Student: The target is a ZapA family cell division protein from Eubacteriales, possibly just one domain of it, and the binder is a nanobody.

Target sequence: MINDIIEIKLNGKTYRARLDMGAIAAAQFDVQKVKENMTVVEMFDSIKKENYKVINSLIIESIKRCHPQLTTEDILEDMKLKEKSVIMGQVAELIKASLPIDEDKKKEME

Starting nanobody: DVQLQESGGGLVQAGGSLRLSCAASGSIDSMLVVGWWRQAPGKEREFVARILLNGKIELADSVKGRFTISIDSAENTLALQMNRLKPEDTAVYYCFAFKVGEYWGQGTQVTVSS

Predicted structure:
């Protein structure tokens, strides 16, 4: 099993998610609807500045990688303002999952 | 783009301590993940410690309670405090950072004698 798929909980619902190049490209396309010419580097720079358009797009497009039948509206309905610290933690977990697999995680996958 | 340079390695007796430091040419605070990995002779590179973008700290099970990771924003450095060192900790230690891509230092040797 690939260790870069994680489970994200939003509004009590569990989604599978994967932050891959497909998700990043789709998020970039979505973000450009509100800020022309935003690069992937600029998107990632803005995460720590709490740019929720970027944050939400990365999460939503990562979920769509595992749930292609879901729409942006389906997922966005579960992204509540009261859970913003949880949402930031979800982005952190998605980015961690895309990093090199450590030996402890490699053993668990075997 | 970002260059990482480790320092503070060396030879130490078992039970001793070392503090590794990693200087960066770019802002460490701008990275989404920063951390330390190590590679012992004949072994695969393995995770040691990292700080995630939300401030969460993760440590490998083998170093929990002994190692502490921190960022010094004023000095723009990443540190690894290693206490109660064991011969098993002998390795080349690499500084690591991630934003869009991965950045690695050249490594610093840590040798723990019994």
């Amino acid at each position: 099993m690939i260790n870069d798929i994680i489970e994200i909980k939003l509004n009590g619902k569990t989604y599978r998610a994967r932050l891959d190049m497909g998700a990043i490209a789709a998020a970039q396309f979505d973000v450009q609807k509100v800020k022309e010419n935003m690069t992937v580097v600029e998107m990632f720079d803005s995460i720590k500045k709490e740019n929720y358009k970027v944050i939400n797009s990365l999460i939503i497009e990562s979920i769509k990688r595992c749930h292609p039948q879901l729409t942006t509206e389906d997922i966005l309905e579960d992204m509540k303002l009261k859970e913003k610290s949880v949402i930031m933690g979800q982005v952190a977990e998605l980015i961690k999952a895309s990093l090199p697999i450590d030996e402890d995680k490699k053993k668990e996958m075997e | 783009d970002v260059q990482l340079q480790e320092s503070g390695g060396g030879l130490v007796q078992a039970g001793g301590s070392l503090r590794l430091s990693c200087a960066a040419s770019g802002s460490i605070d701008s990275m989404l993940v920063v951390g330390w990995w190590r590679q012992a002779p004949g072994k695969e590179r393995e995770f040691v410690a990292r700080i995630l973008l939300n401030g969460k700290i993760e440590l490998a099970d083998s170093v929990k309670g002994r190692f502490t990771i921190s960022i010094d924003s004023a000095e723009n450095t990443l540190a690894l405090q290693m206490n109660r060192l064991k011969p098993e900790d002998t390795a080349v230690y690499y500084c690591f950072a991630f934003k869009v891509g991965e950045y690695w230092g050249q490594g610093t040797q840590v040798t723990v004698s019994s």

Where is the site?

Tutor: Mostly on helices, around target residues V40 to K48 and M88 to K96, extending into a loop at L99 and I101. Numbering runs sequentially along each chain, not by an antibody scheme. All structures and binding effects here are computed predictions, not measurements.

Student: I'm tempted to drop D29->E + K56->R. Would I miss a better binder?

Tutor: No, predicted binding declines. In the baseline, our best design so far, binder D29 in CDR1 has a backbone hydrogen bond to target K48, and K56 in CDR2 forms a salt bridge with target E93, near K96. Both mutations keep their charge, yet the candidate has no reliable pose. The contacts don't explain why.

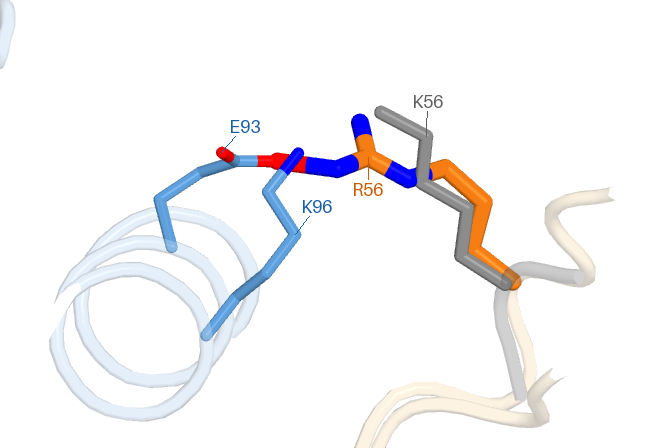
K56->R near target E93 and K96, with the old side chain gray, the new one orange and target residues blue. Here and below, any dashes link polar atoms that lie close in one sampled model; the discussion ignores those that don't recur across predictions.

Student: Is L53->Y + F96->S a gain or a loss?

Tutor: A predicted loss, with the placement uncertain. Binder L53 in CDR2 rests against target I47, V91, A92 and I95, while F96 in CDR3 covers target L99. Tyrosine may crowd the first patch, and serine may leave the second bare.

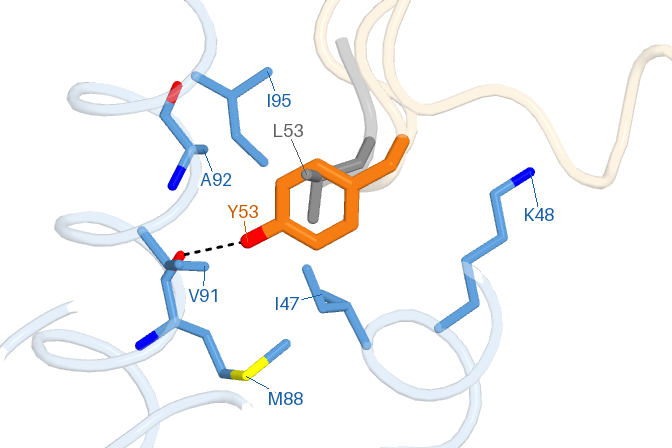
L53->Y among target I47, V91, A92 and I95.

Student: Would L32->H + R50->V make the binder better?

Tutor: Probably not; it is predicted to be worse, with no clear pose. Binder L32 in CDR1 nestles against target F44, K48 and I95, a largely greasy spot that may disfavor histidine. Valine also cannot reproduce the salt bridge from R50 in CDR2 to target D102.

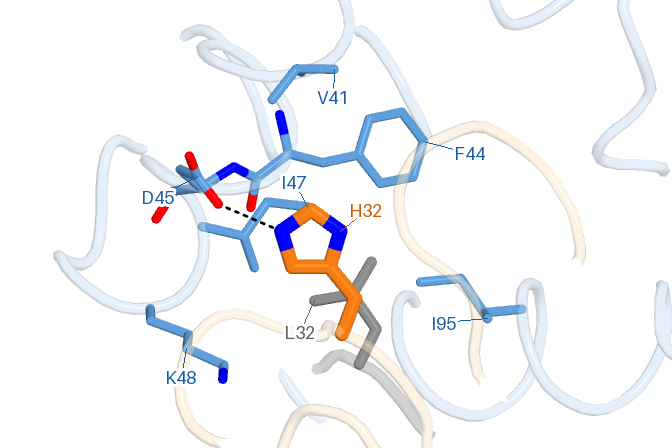
L32->H near target F44, K48 and I95.

Student: What does D29->E + L32->D do to affinity?

Tutor: It lowers predicted affinity and leaves the docking unresolved. The backbone bond from position 29 needs no particular side chain in principle. I suspect aspartate 32 more, since burying a charge against target F44 and I95 is costly, but neither mutation is tested alone.

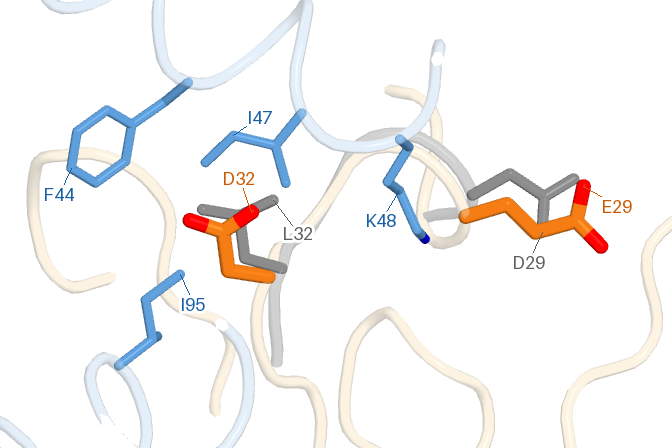
L32->D + D29->E laid onto the baseline pose, near target F44, I47, K48 and I95.

Student: Does L32->D + V100->T weaken or strengthen binding?

Tutor: It weakens predicted binding, and no dependable pose emerges. Binder V100 in CDR3 lies against target V40, V41 and F44. Threonine keeps valine's branched shape while adding a hydroxyl, a milder change than putting a charge in place of L32.

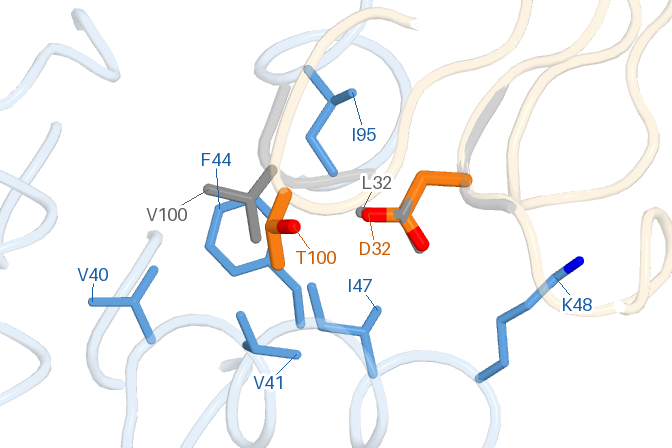
L32->D + V100->T laid onto the baseline pose, near target V40, V41, F44 and I95.

Student: Is R50->D + E58->H an upgrade over the baseline?

Tutor: No, a predicted downgrade, without a settled pose. In CDR2, binder R50 pairs with target D102 and E58 with target K96, though each also has a like charge nearby. Aspartate could repel D102, and mostly neutral histidine would give up the K96 salt bridge.

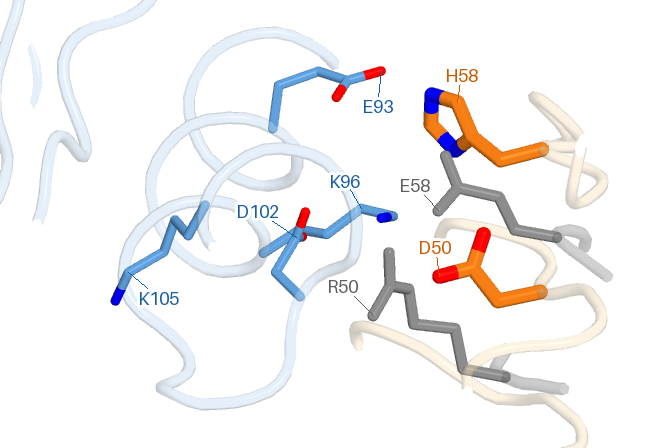
R50->D + E58->H near target E93, K96, D102 and K105.

Student: Would dropping K99->H + E102->S mean missing a better binder?

Tutor: Yes, keep it; predicted binding improves, making this the baseline. Both sit in CDR3. Binder K99 offers a salt bridge to target D45, whereas histidine hydrogen-bonds to D45's side chain and backbone and fits against V41, F44 and D45. Serine only grazes target P100, where glutamate packs. The richer histidine contacts plausibly explain the gain, though the mutations come together.

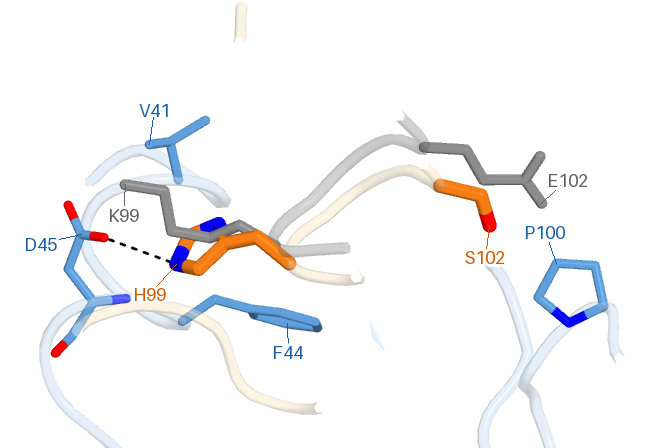
K99->H + E102->S near target V41, F44, D45 and P100.

Student: In your view, is L53->K + N54->D a gain or a loss?

Tutor: A large predicted loss, with no trustworthy pose. Binder L53 occupies the hydrophobic patch around target I47 and V91, and its neighbor N54 touches target A92. Charges at both positions would probably shed water with little compensation.

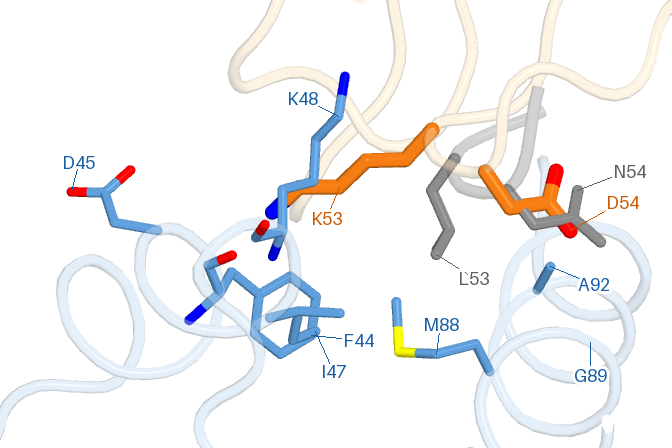
L53->K + N54->D laid onto the baseline pose, near target I47, K48, M88 and A92.

Student: Would L32->Y + L53->P improve the binder?

Tutor: Probably not; the prediction is far worse and the pose uncertain. In this baseline, both binder leucines contact target I47 and I95. Tyrosine may be too bulky, while proline shortens the side chain and constrains the CDR2 backbone.

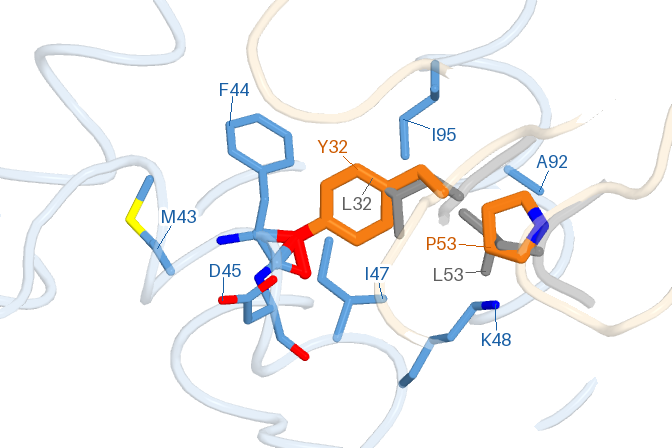
L32->Y + L53->P near target F44, I47, A92 and I95.

Student: How does H99->M + S102->F affect affinity?

Tutor: Predicted affinity falls sharply, and the binder has no clear placement. Methionine cannot reproduce the hydrogen bonding of H99's ring to target D45. Phenylalanine adds bulk where serine merely brushes target P100. Either could hurt.

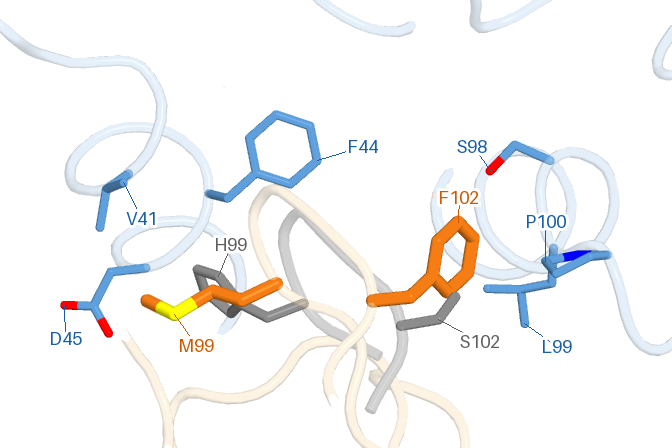
H99->M + S102->F near target V41, F44, D45 and P100.

Student: Does S30->G + L53->Y strengthen or weaken binding?

Tutor: It greatly weakens predicted binding, leaving no reliable pose. Binder S30 hardly reaches target K48, but glycine could loosen CDR1. Tyrosine 53 now appears with different partners in two losing candidates, suggesting that the patch around target V91 and A92 prefers leucine's size.

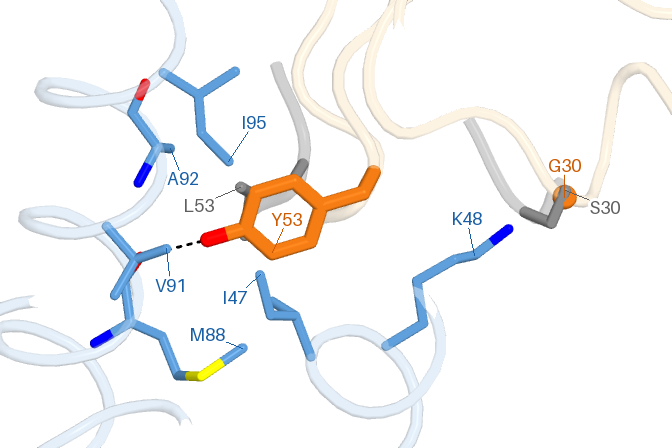
L53->Y + S30->G near target I47, K48, V91 and A92.

Student: Is L32->R + F98->M an upgrade?

Tutor: No, a steep predicted downgrade, with the docking unresolved. Arginine brings charge to L32's hydrophobic seat, close to the target's positive K48. Methionine removes the flat ring that binder F98, in CDR3, sets against target I95 and L99. Both changes may disrupt packing.

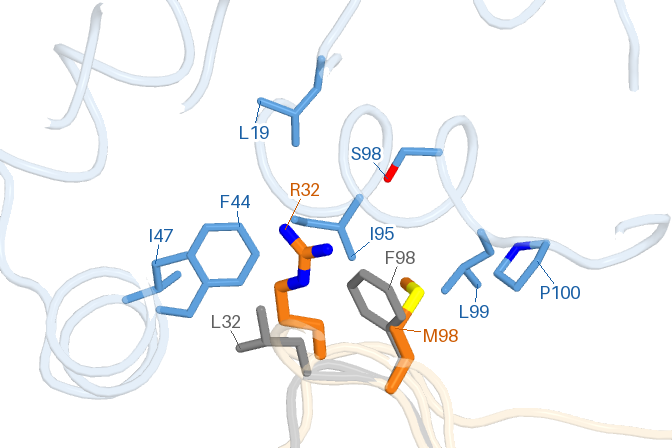
L32->R + F98->M laid onto the baseline pose, near target F44, I47, I95 and L99.

Student: If I drop S30->R + V33->I, do I miss a better binder?

Tutor: Yes, it is predicted to bind better and becomes the baseline. In CDR1, arginine trades serine's faint contact with target K48 for a salt bridge to D45. Isoleucine, slightly larger than valine, keeps target L99 and adds I95 and K96. The pose also shifts, so neither mutation can take sole credit.

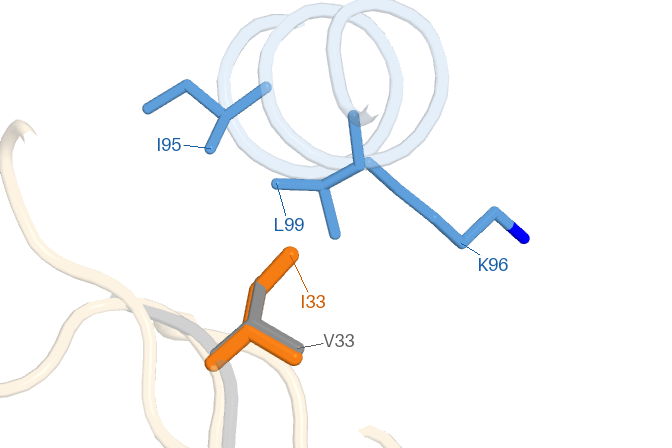
V33->I beside target I95, K96 and L99.

Student: Do you see V100->T + G101->A as a gain or a loss?

Tutor: A predicted gain, so both carry forward. Threonine meets the same target V40, V41 and F44 as valine, and binder position 101 has no lasting target contact either way. The contacts don't explain the improvement, though alanine might stiffen CDR3. Threonine's fit here suggests that L32->D is the trouble in their earlier pairing.

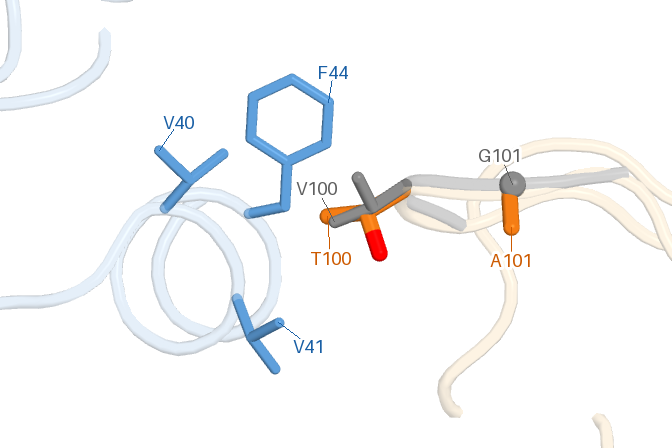
V100->T + G101->A near target V40, V41 and F44.

Student: Would L32->Y + K56->F make a better binder?

Tutor: Probably not; it is predicted to be much worse, with no dependable pose. Tyrosine again may crowd L32's place against target F44, K48 and I95. Phenylalanine cannot keep binder K56's salt bridge to target E93.

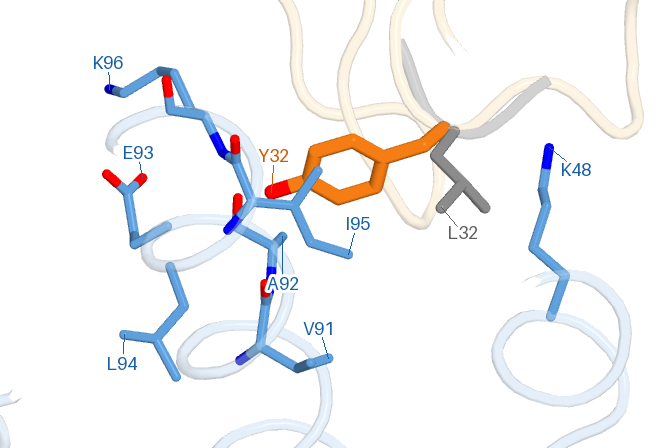
L32->Y laid onto the baseline pose, near target K48, A92 and I95.

Student: What does R30->S + H99->N do to affinity?

Tutor: It lowers predicted affinity greatly. Serine gives up the salt bridge to target D45 and just skims K48. Asparagine loses histidine's hydrogen bonds and snug fit, scarcely reaching target F44 and D45. Binder L32 gains contact with target I47, and L53 with K48, but that apparently cannot offset the looser hold on D45.

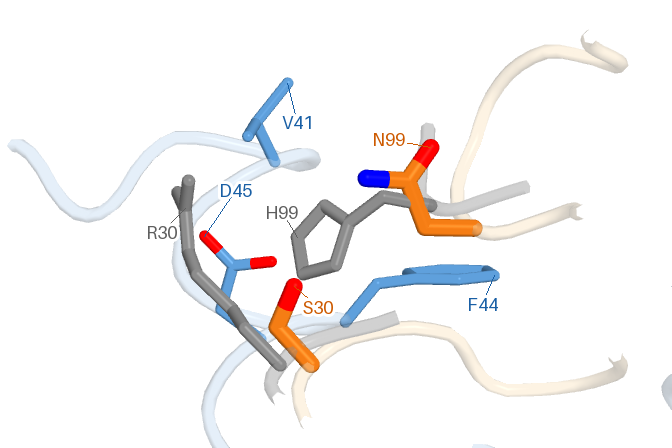
H99->N + R30->S near target V41, F44 and D45.

Student: Which design comes out best overall?

Tutor: The one carrying S30->R + V33->I + K99->H + V100->T + G101->A + E102->S. It is predicted to bind far better than the start, with a confidently modelled interface.

Final nanobody: DVQLQESGGGLVQAGGSLRLSCAASGSIDRMLIVGWWRQAPGKEREFVARILLNGKIELADSVKGRFTISIDSAENTLALQMNRLKPEDTAVYYCFAFHTASYWGQGTQVTVSS

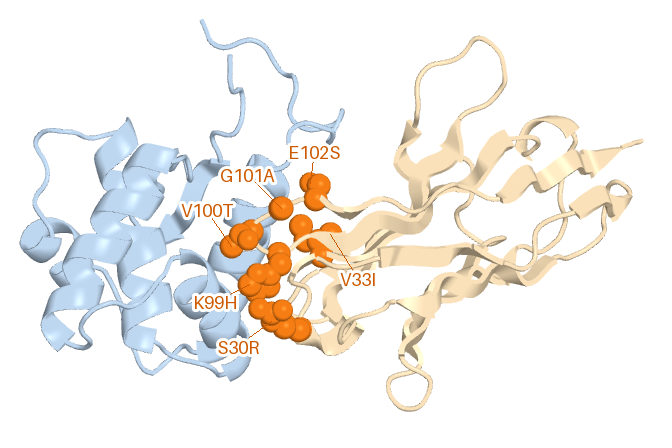
The final complex, with the target pale blue, the binder pale orange and side chains that differ from the start as orange spheres.

Student: So what does this target want from a binder?

Tutor: The predictions favor a hydrophobic center: binder L32 against target F44 and I95, L53 against I47, V91 and A92, and I33, F96 and F98 around L99. Binder T100 supplies a small branched side chain against target V40, V41 and F44.

Around that center, they favor a positive R30 and a hydrogen-bonding H99 at target D45, with binder K56 and E58 pairing with target E93 and K96. They disfavor candidates that replace L32 or L53 with charged, polar or bulky aromatic residues or L53 with proline, and those that give up the D45 hydrogen bonds. Since every mutation comes with a partner, these single-position preferences remain inferences.